Designing a minibinder against ribosomal protein eL30

The target is large ribosomal subunit protein eL30 from a Candidatus Bathyarchaeota archaeon: MGVDLQRELRLALESGEVAVGFREAMKAVRAGKAKLLIVASNHPDGVERLLGEASGIPVYRFKGSNMDLGALCGRRHTVSILAVKKPGASAILSLAGGE

The starting binder is a helical protein of 91 residues: SKEFDKLLKQAKKQAKKVEKVVAEYEKAKKAGDKKARKAAKKEALRLIRIYFKILVKMVVAADVMPDSPELNQLMDELAGLMFERLNQLSQ

Backbone model:
Amino acid sequence: MGVDLQRELRLALESGEVAVGFREAMKAVRAGKAKLLIVASNHPDGVERLLGEASGIPVYRFKGSNMDLGALCGRRHTVSILAVKKPGASAILSLAGGE
Amino acid sequence: SKEFDKLLKQAKKQAKKVEKVVAEYEKAKKAGDKKARKAAKKEALRLIRIYFKILVKMVVAADVMPDSPELNQLMDELAGLMFERLNQLSQ
Repeated sequence: MGVDLQRELRLALESGEVAVGFREAMKAVRAGKAKLLIVASNHPDGVERLLGEASGIPVYRFKGSNMDLGALCGRRHTVSILAVKKPGASAILSLAGGE
Repeated sequence: SKEFDKLLKQAKKQAKKVEKVVAEYEKAKKAGDKKARKAAKKEALRLIRIYFKILVKMVVAADVMPDSPELNQLMDELAGLMFERLNQLSQ
């Protein structure tokens, strides 16, 4: 059973703490507050090594475009990466176990 | 702001280096030259790592600048370019 990313991300945005965009995601990573990175990329190995493995933070690869991820975040622009700091009521951190 | 602008210039120079090696990758891929393709991919990934290190320094430099949607969008555009190049290299 897969996690419904659209629903869980919306819940995390409403009830948790999510850093949307490269600048805010990297601030969360540097502060040690990022629990999961979600990236708009279906790369098998490149981005995870650059961003997630060096910091020890799980990376989930969103299989849509960065415009699609932006829309899921309620934005009118592309979003290539976001960081979940607190899941709130969502089950979004379960994605760390799946990819 | 002076440090941010210096880093932005460095990021643009680094991006040009990445573009050249990605072009070599695409040429080797079209020629069916698996050895050249693999070497170009390895070099492009090395250069992209350097590029992302520059971007992280820019995030730090931006901490002393006023927050703005324009700054956030610029950083997203710079990062997004290299995510696209990573996608090309995965083919």

The target's site combines helical residues, including F22, R23, R30, V47 and L50, with loops around H43 and from H77 to S80. Nothing here is measured; every structure and outcome is computed. Each mutant modifies the running best, initially the starting binder.

The binder's F52 rests against target F22 and L50, A62 meets target R23, and D76 touches target G21 and hydrogen-bonds to the F22 backbone. Is F52Y+A62Y+D76H a good idea or a bad one? Bad: predicted binding drops sharply, and no reliable complex emerges. Larger side chains may crowd the interface, but we cannot single one out.

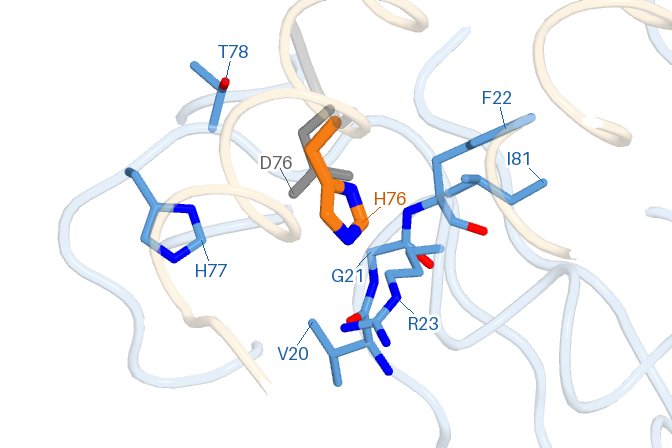
D76H, laid onto the earlier design's pose near target G21, F22 and R23, with the old side chain gray, the new orange and the target blue. In every panel, a dashed line is a polar contact in that particular model; the text follows the consensus of the predictions, so the two can differ.

The binder's V59 touches target F22, R23 and M26, N72 hydrogen-bonds to R23, and M75 lies against F22 and R23. Does V59I+N72S+M75Q help or hurt? It is predicted to hurt. Binder Q75 hydrogen-bonds to target R23 but leaves F22, while I59 and S72 loosen their hold on R23. Polar glutamine may suit this partly greasy spot poorly.

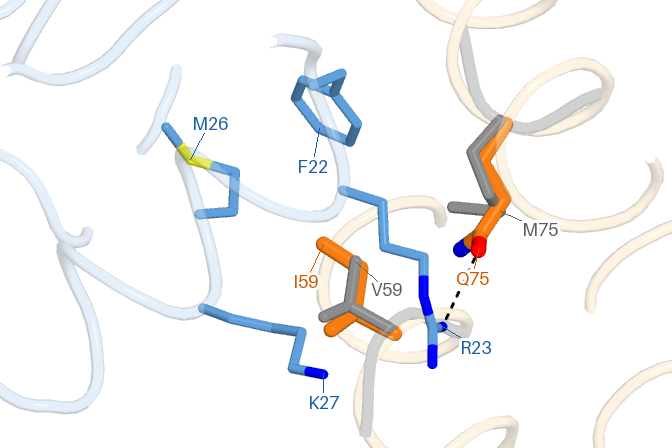
V59I and M75Q beside target F22, R23 and M26.

Binder F52 and V59 flank target F22, while F83 contacts target H43, V47 and S80. If the binder carried F52Y+V59W+F83T, would binding strengthen? No, it is expected to weaken greatly, with no dependable placement. Tryptophan may overfill one space while threonine underfills another.

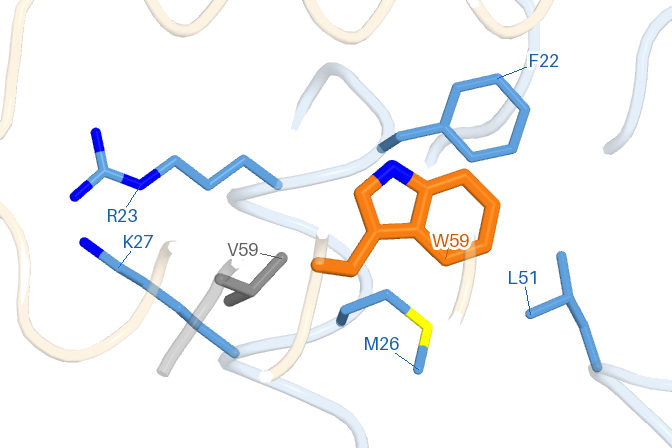
V59W with target F22, R23 and M26.

Binder Q73 has no steady partner, M75 touches target F22 and R23, and D76 bonds to the target's F22 backbone. Would you judge that Q73Y+M75L+D76E makes a better or a worse binder? A better one, by prediction, and it becomes the running best. Y73 reaches target H77, L75 lies along R23, and E76 keeps the F22 bond while adding hydrogen bonds to T78 and S80. Binder N87 also bonds to the target's A40 backbone. Any of these could contribute.

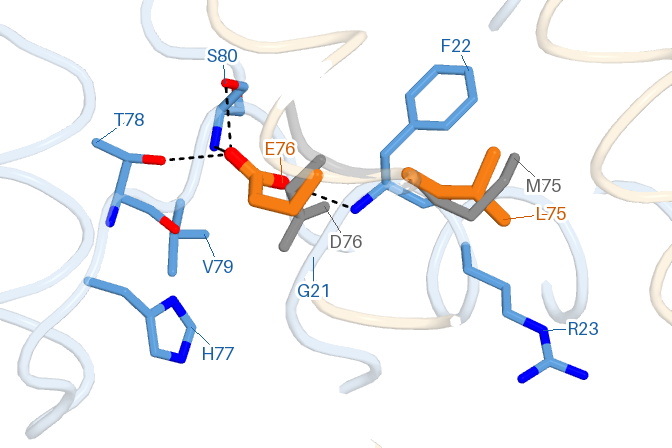
D76E and M75L near target F22, R23, T78 and S80.

The binder's R49 sits near the target's own R49, like charges together, and binder A79 touches target F22. How would you describe the impact of R49Y+A79S? Negative, the prediction says. Tyrosine leans against the target's arginine and serine still meets F22, but the bonds to target T78 and A40 disappear. A hydroxyl beside F22 may cost more than relieving the repulsion gains.

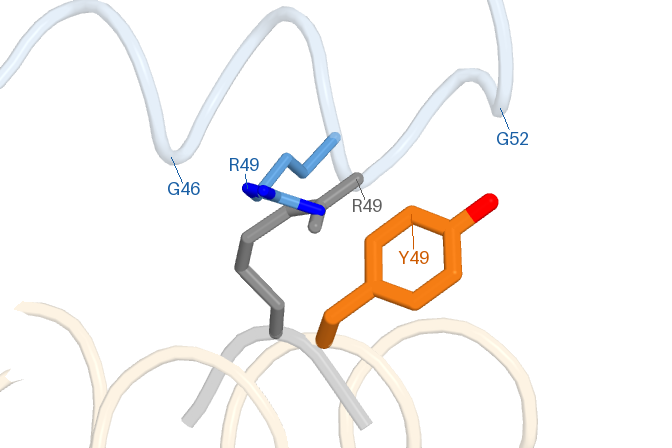
R49Y near target G46 and R49.

Binder L55 touches target F22, and E84 only grazes target N66. Is L55F+E84L a good idea? No, modelled binding falls steeply, and the complex becomes uncertain. Perhaps another ring cannot fit beside the target's F22.

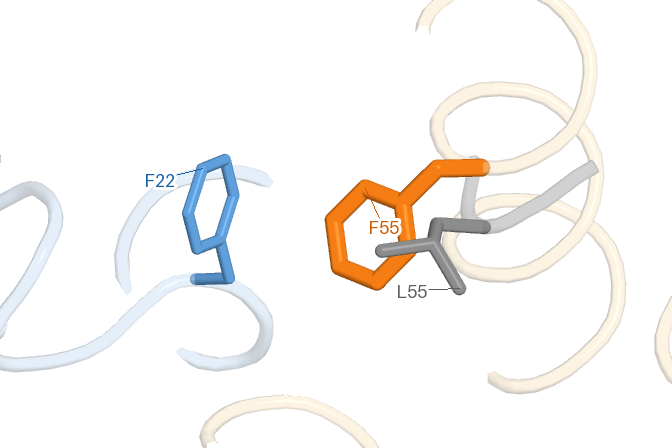
L55F beside target F22.

Binder E84 again skims target N66, while L86 lies against target H43 and V47. Does E84K+L86R help or hurt? It hurts predicted binding. K84 has no steady partner. R86 forms a salt bridge with target D45 but leaves V47, and binder F52 loses target L50. New charge pairing seemingly fails to repay lost hydrophobic contact.

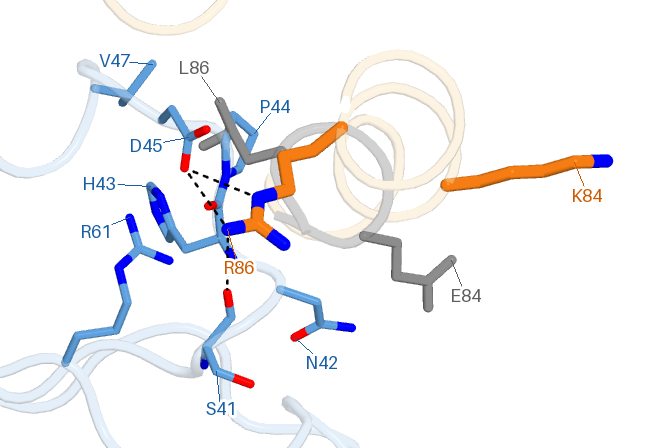
L86R and E84K near target H43, P44, D45 and V47.

Binder L55 meets target F22, Y73 meets H77, and L89 brushes H43. With L55M+Y73F+L89K, would binding get stronger? No, it is computed to be far weaker. M55 and F73 keep their partners, K89 has none, and the bonds to target T78 and A40 go. These modest shifts hardly explain so large a fall.

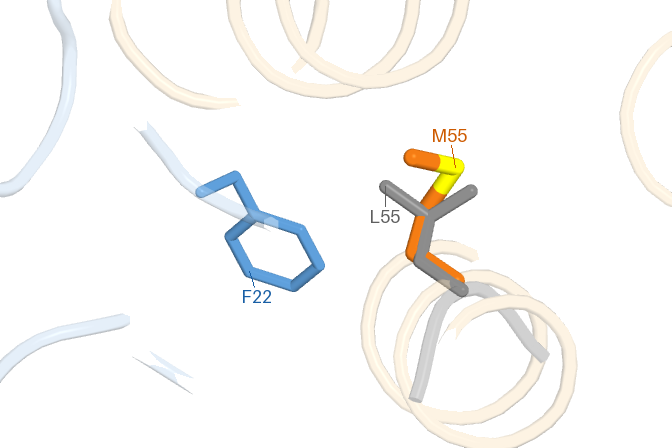
L55M beside target F22.

Binder A62 grazes target R23, and F83 nestles among target V39, S41, V47 and S80. Does A62Y+F83Q give a better or a worse binder? A much worse one, in the model. Y62 lies against target R23, but Q83 retains only V47, and binder F52 loses target L50. Glutamine probably cannot replace the ring's broad nonpolar surface.

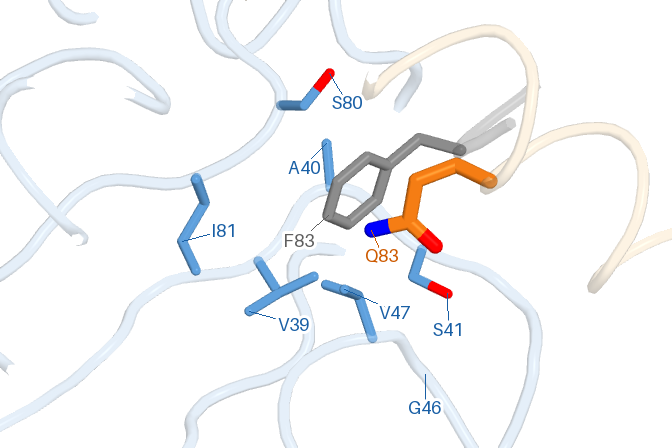
F83Q among target V39, S41, V47 and S80.

Binder Y73 touches target H77, E76 bonds to F22, T78 and S80, and F83 sits between V39, S41, V47 and S80. What is the impact of Y73Q+E76D+F83L? Negligible, as predicted, so the running best stands. Q73 still touches target H77, D76 keeps F22 and S80, and L83 exchanges S41 and V47 for I81. Gains and losses could be cancelling.

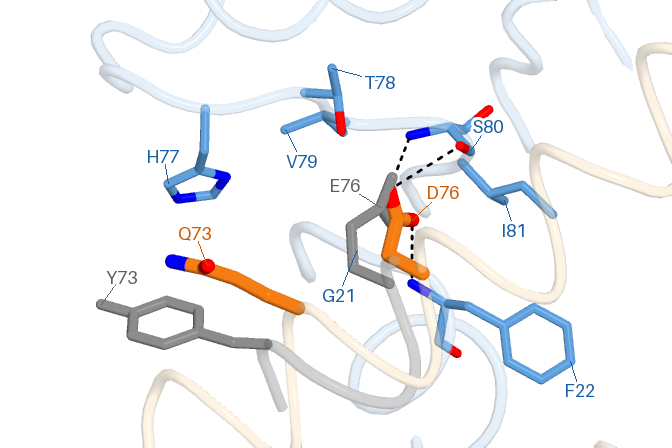
E76D and Y73Q near target F22, H77 and S80.

Binder R49 faces the target's R49, and E76 hydrogen-bonds to target F22, T78 and S80. Good idea or bad: R49Y+E76L? Bad; expected binding plunges, leaving no trustworthy arrangement. Leucine's side chain cannot accept hydrogen bonds, a likely cause, though tyrosine may share the blame.

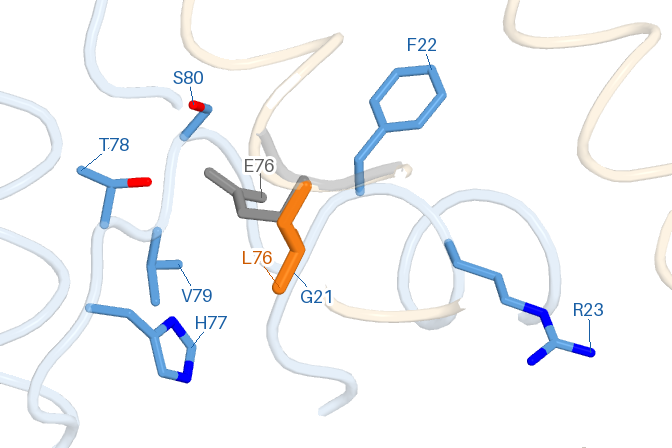
E76L, laid onto the earlier design's pose, near target F22, T78 and S80.

Binder L45 and S90 touch target H43, and E84 skims target N66. Does L45V+E84Q+S90A help or hurt? Neither: predicted binding holds steady, and we keep the running best. V45 and A90 still reach target H43, and Q84 hydrogen-bonds to N66, while the A40 bond is lost. These peripheral positions appear to tolerate conservative changes.

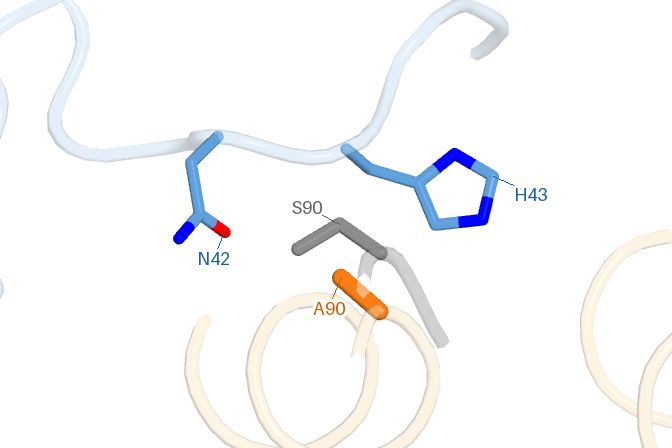
S90A near target N42 and H43.

Return to binder Y73, against target H77, and E76, bonded to target F22, T78 and S80. With just Y73Q+E76D, would binding strengthen? Yes, it is predicted to, and this becomes the running best. Q73 retains target H77, while D76 tucks against G21 and V79 and bonds to F22 and S80. The shorter acid may fit this loop more snugly. Adding F83L earlier erased this gain, which argues for phenylalanine at 83.

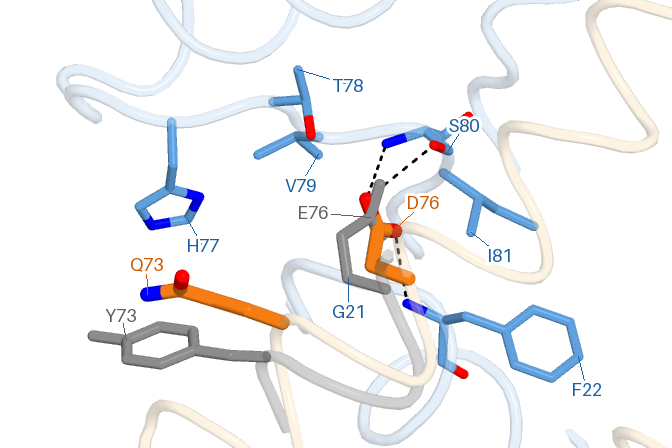
E76D and Y73Q with target G21, F22, H77, V79 and S80.

Binder F52 now touches target F22, L50 and L51, and D76 bonds to target F22 and S80. Does F52I+D76T make a better or a worse binder? A far worse one computationally, with no convincing bound position. Losing the ring, the carboxylate or both could be responsible.

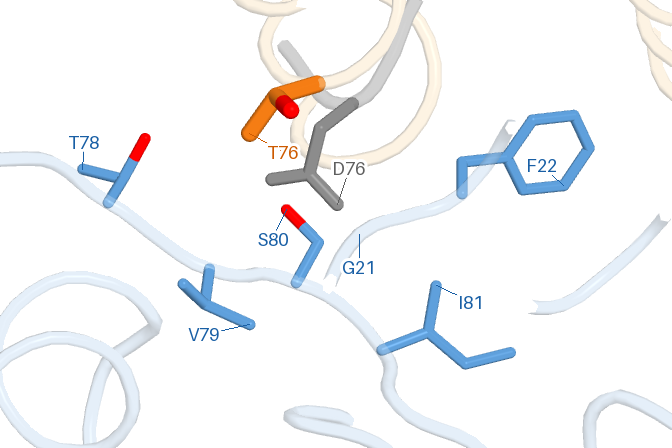
D76T, laid onto the earlier design's pose, near target G21, F22 and S80.

Binder L45 brushes target H43, binder R49 lies by target R49 and L50, and D76 holds target F22 and S80. How would you describe the effect of L45Q+R49Y+D76S? Strongly negative, by prediction, and the binder finds no clear seat. Serine probably cannot reproduce the acid's hydrogen bonding, although it is not tested alone.

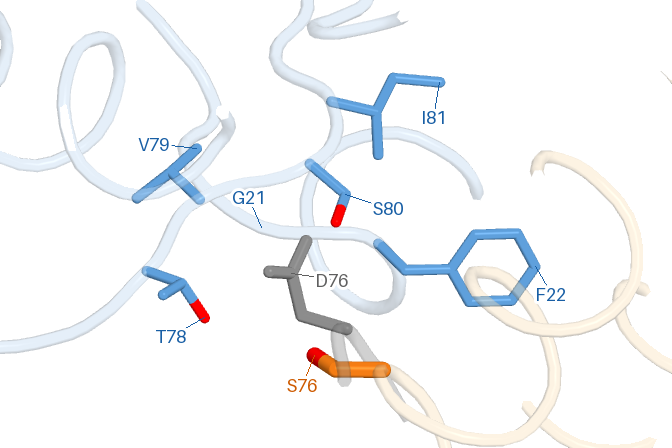
D76S near target G21, F22 and S80.

Binder F52 meets target F22, L50 and L51, D76 bonds to F22 and S80, and F83 contacts S41, V47, S80 and I81. Is F52W+D76E+F83L a good idea? No, predicted binding drops. W52 keeps the same partners and E76 reaches target T78, but L83 touches only V39 and S80, and binder Q73 loses target H77. Thinner contact at 83 plausibly contributes.

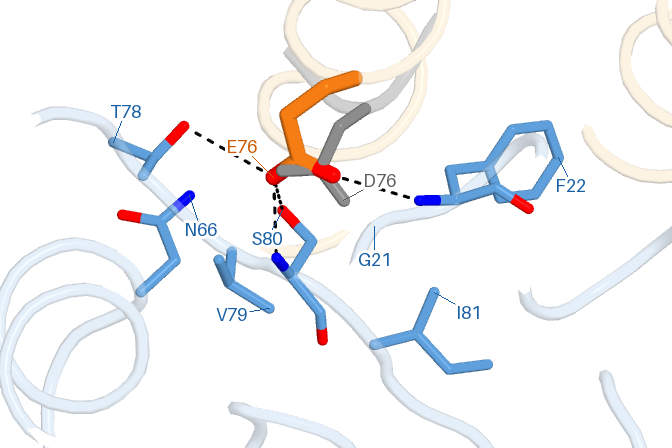
D76E near target F22, T78 and S80.

Binder F52 and F83 sit as before, and L75 lies along target R23. Does F52W+L75F+F83L help or hurt? It hurts greatly, the model suggests. W52 keeps its partners and F75 adds target F22, but L83 again gives up S41, V47 and I81, and binder D76 loses V79 and part of its bonding to S80. A ring at 75 may displace its acidic neighbor.

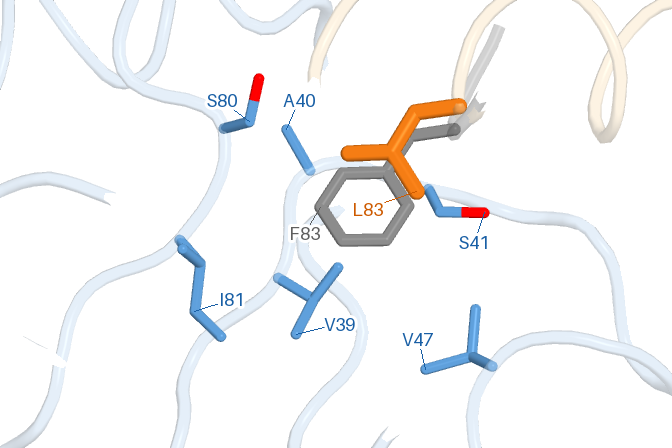
F83L among target V39, S41, V47, S80 and I81.

The overall best is the Y73Q+E76D mutant: SKEFDKLLKQAKKQAKKVEKVVAEYEKAKKAGDKKARKAAKKEALRLIRIYFKILVKMVVAADVMPDSPELNQLLDELAGLMFERLNQLSQ

Those mutations restore the original residues, so only M75L separates this design from the start. It is predicted to bind far better, with a confidently modelled interface. Leucine, less flexible than methionine, may seat the helix better against the target's loops.

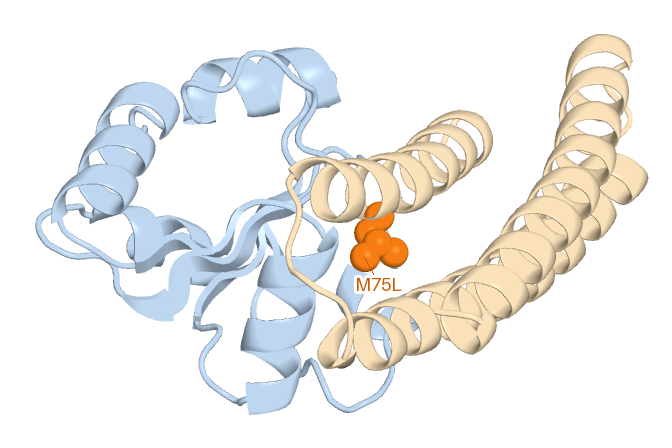
The final complex, target pale blue and binder pale orange, with the side chain changed from the start, L75, as orange spheres.

What does this target want? The predictions favor nonpolar cover for target F22 from binder F52, L55, V59 and A79, leucine at 75 along target R23, phenylalanine at 83 against target V47 and I81, and L86 near target H43 and L50. They favor an acid at 76, aspartate in the best design, to hydrogen-bond with the target's F22 backbone and S80. Binder D63 and D67, never varied, pair with target R30 and R23.

Though mostly drawn from combined mutations, the predictions advise against removing the acid at 76, shrinking F83, and adding bulk or polarity around target F22. An extra salt bridge or hydrogen bond does not by itself promise stronger predicted binding.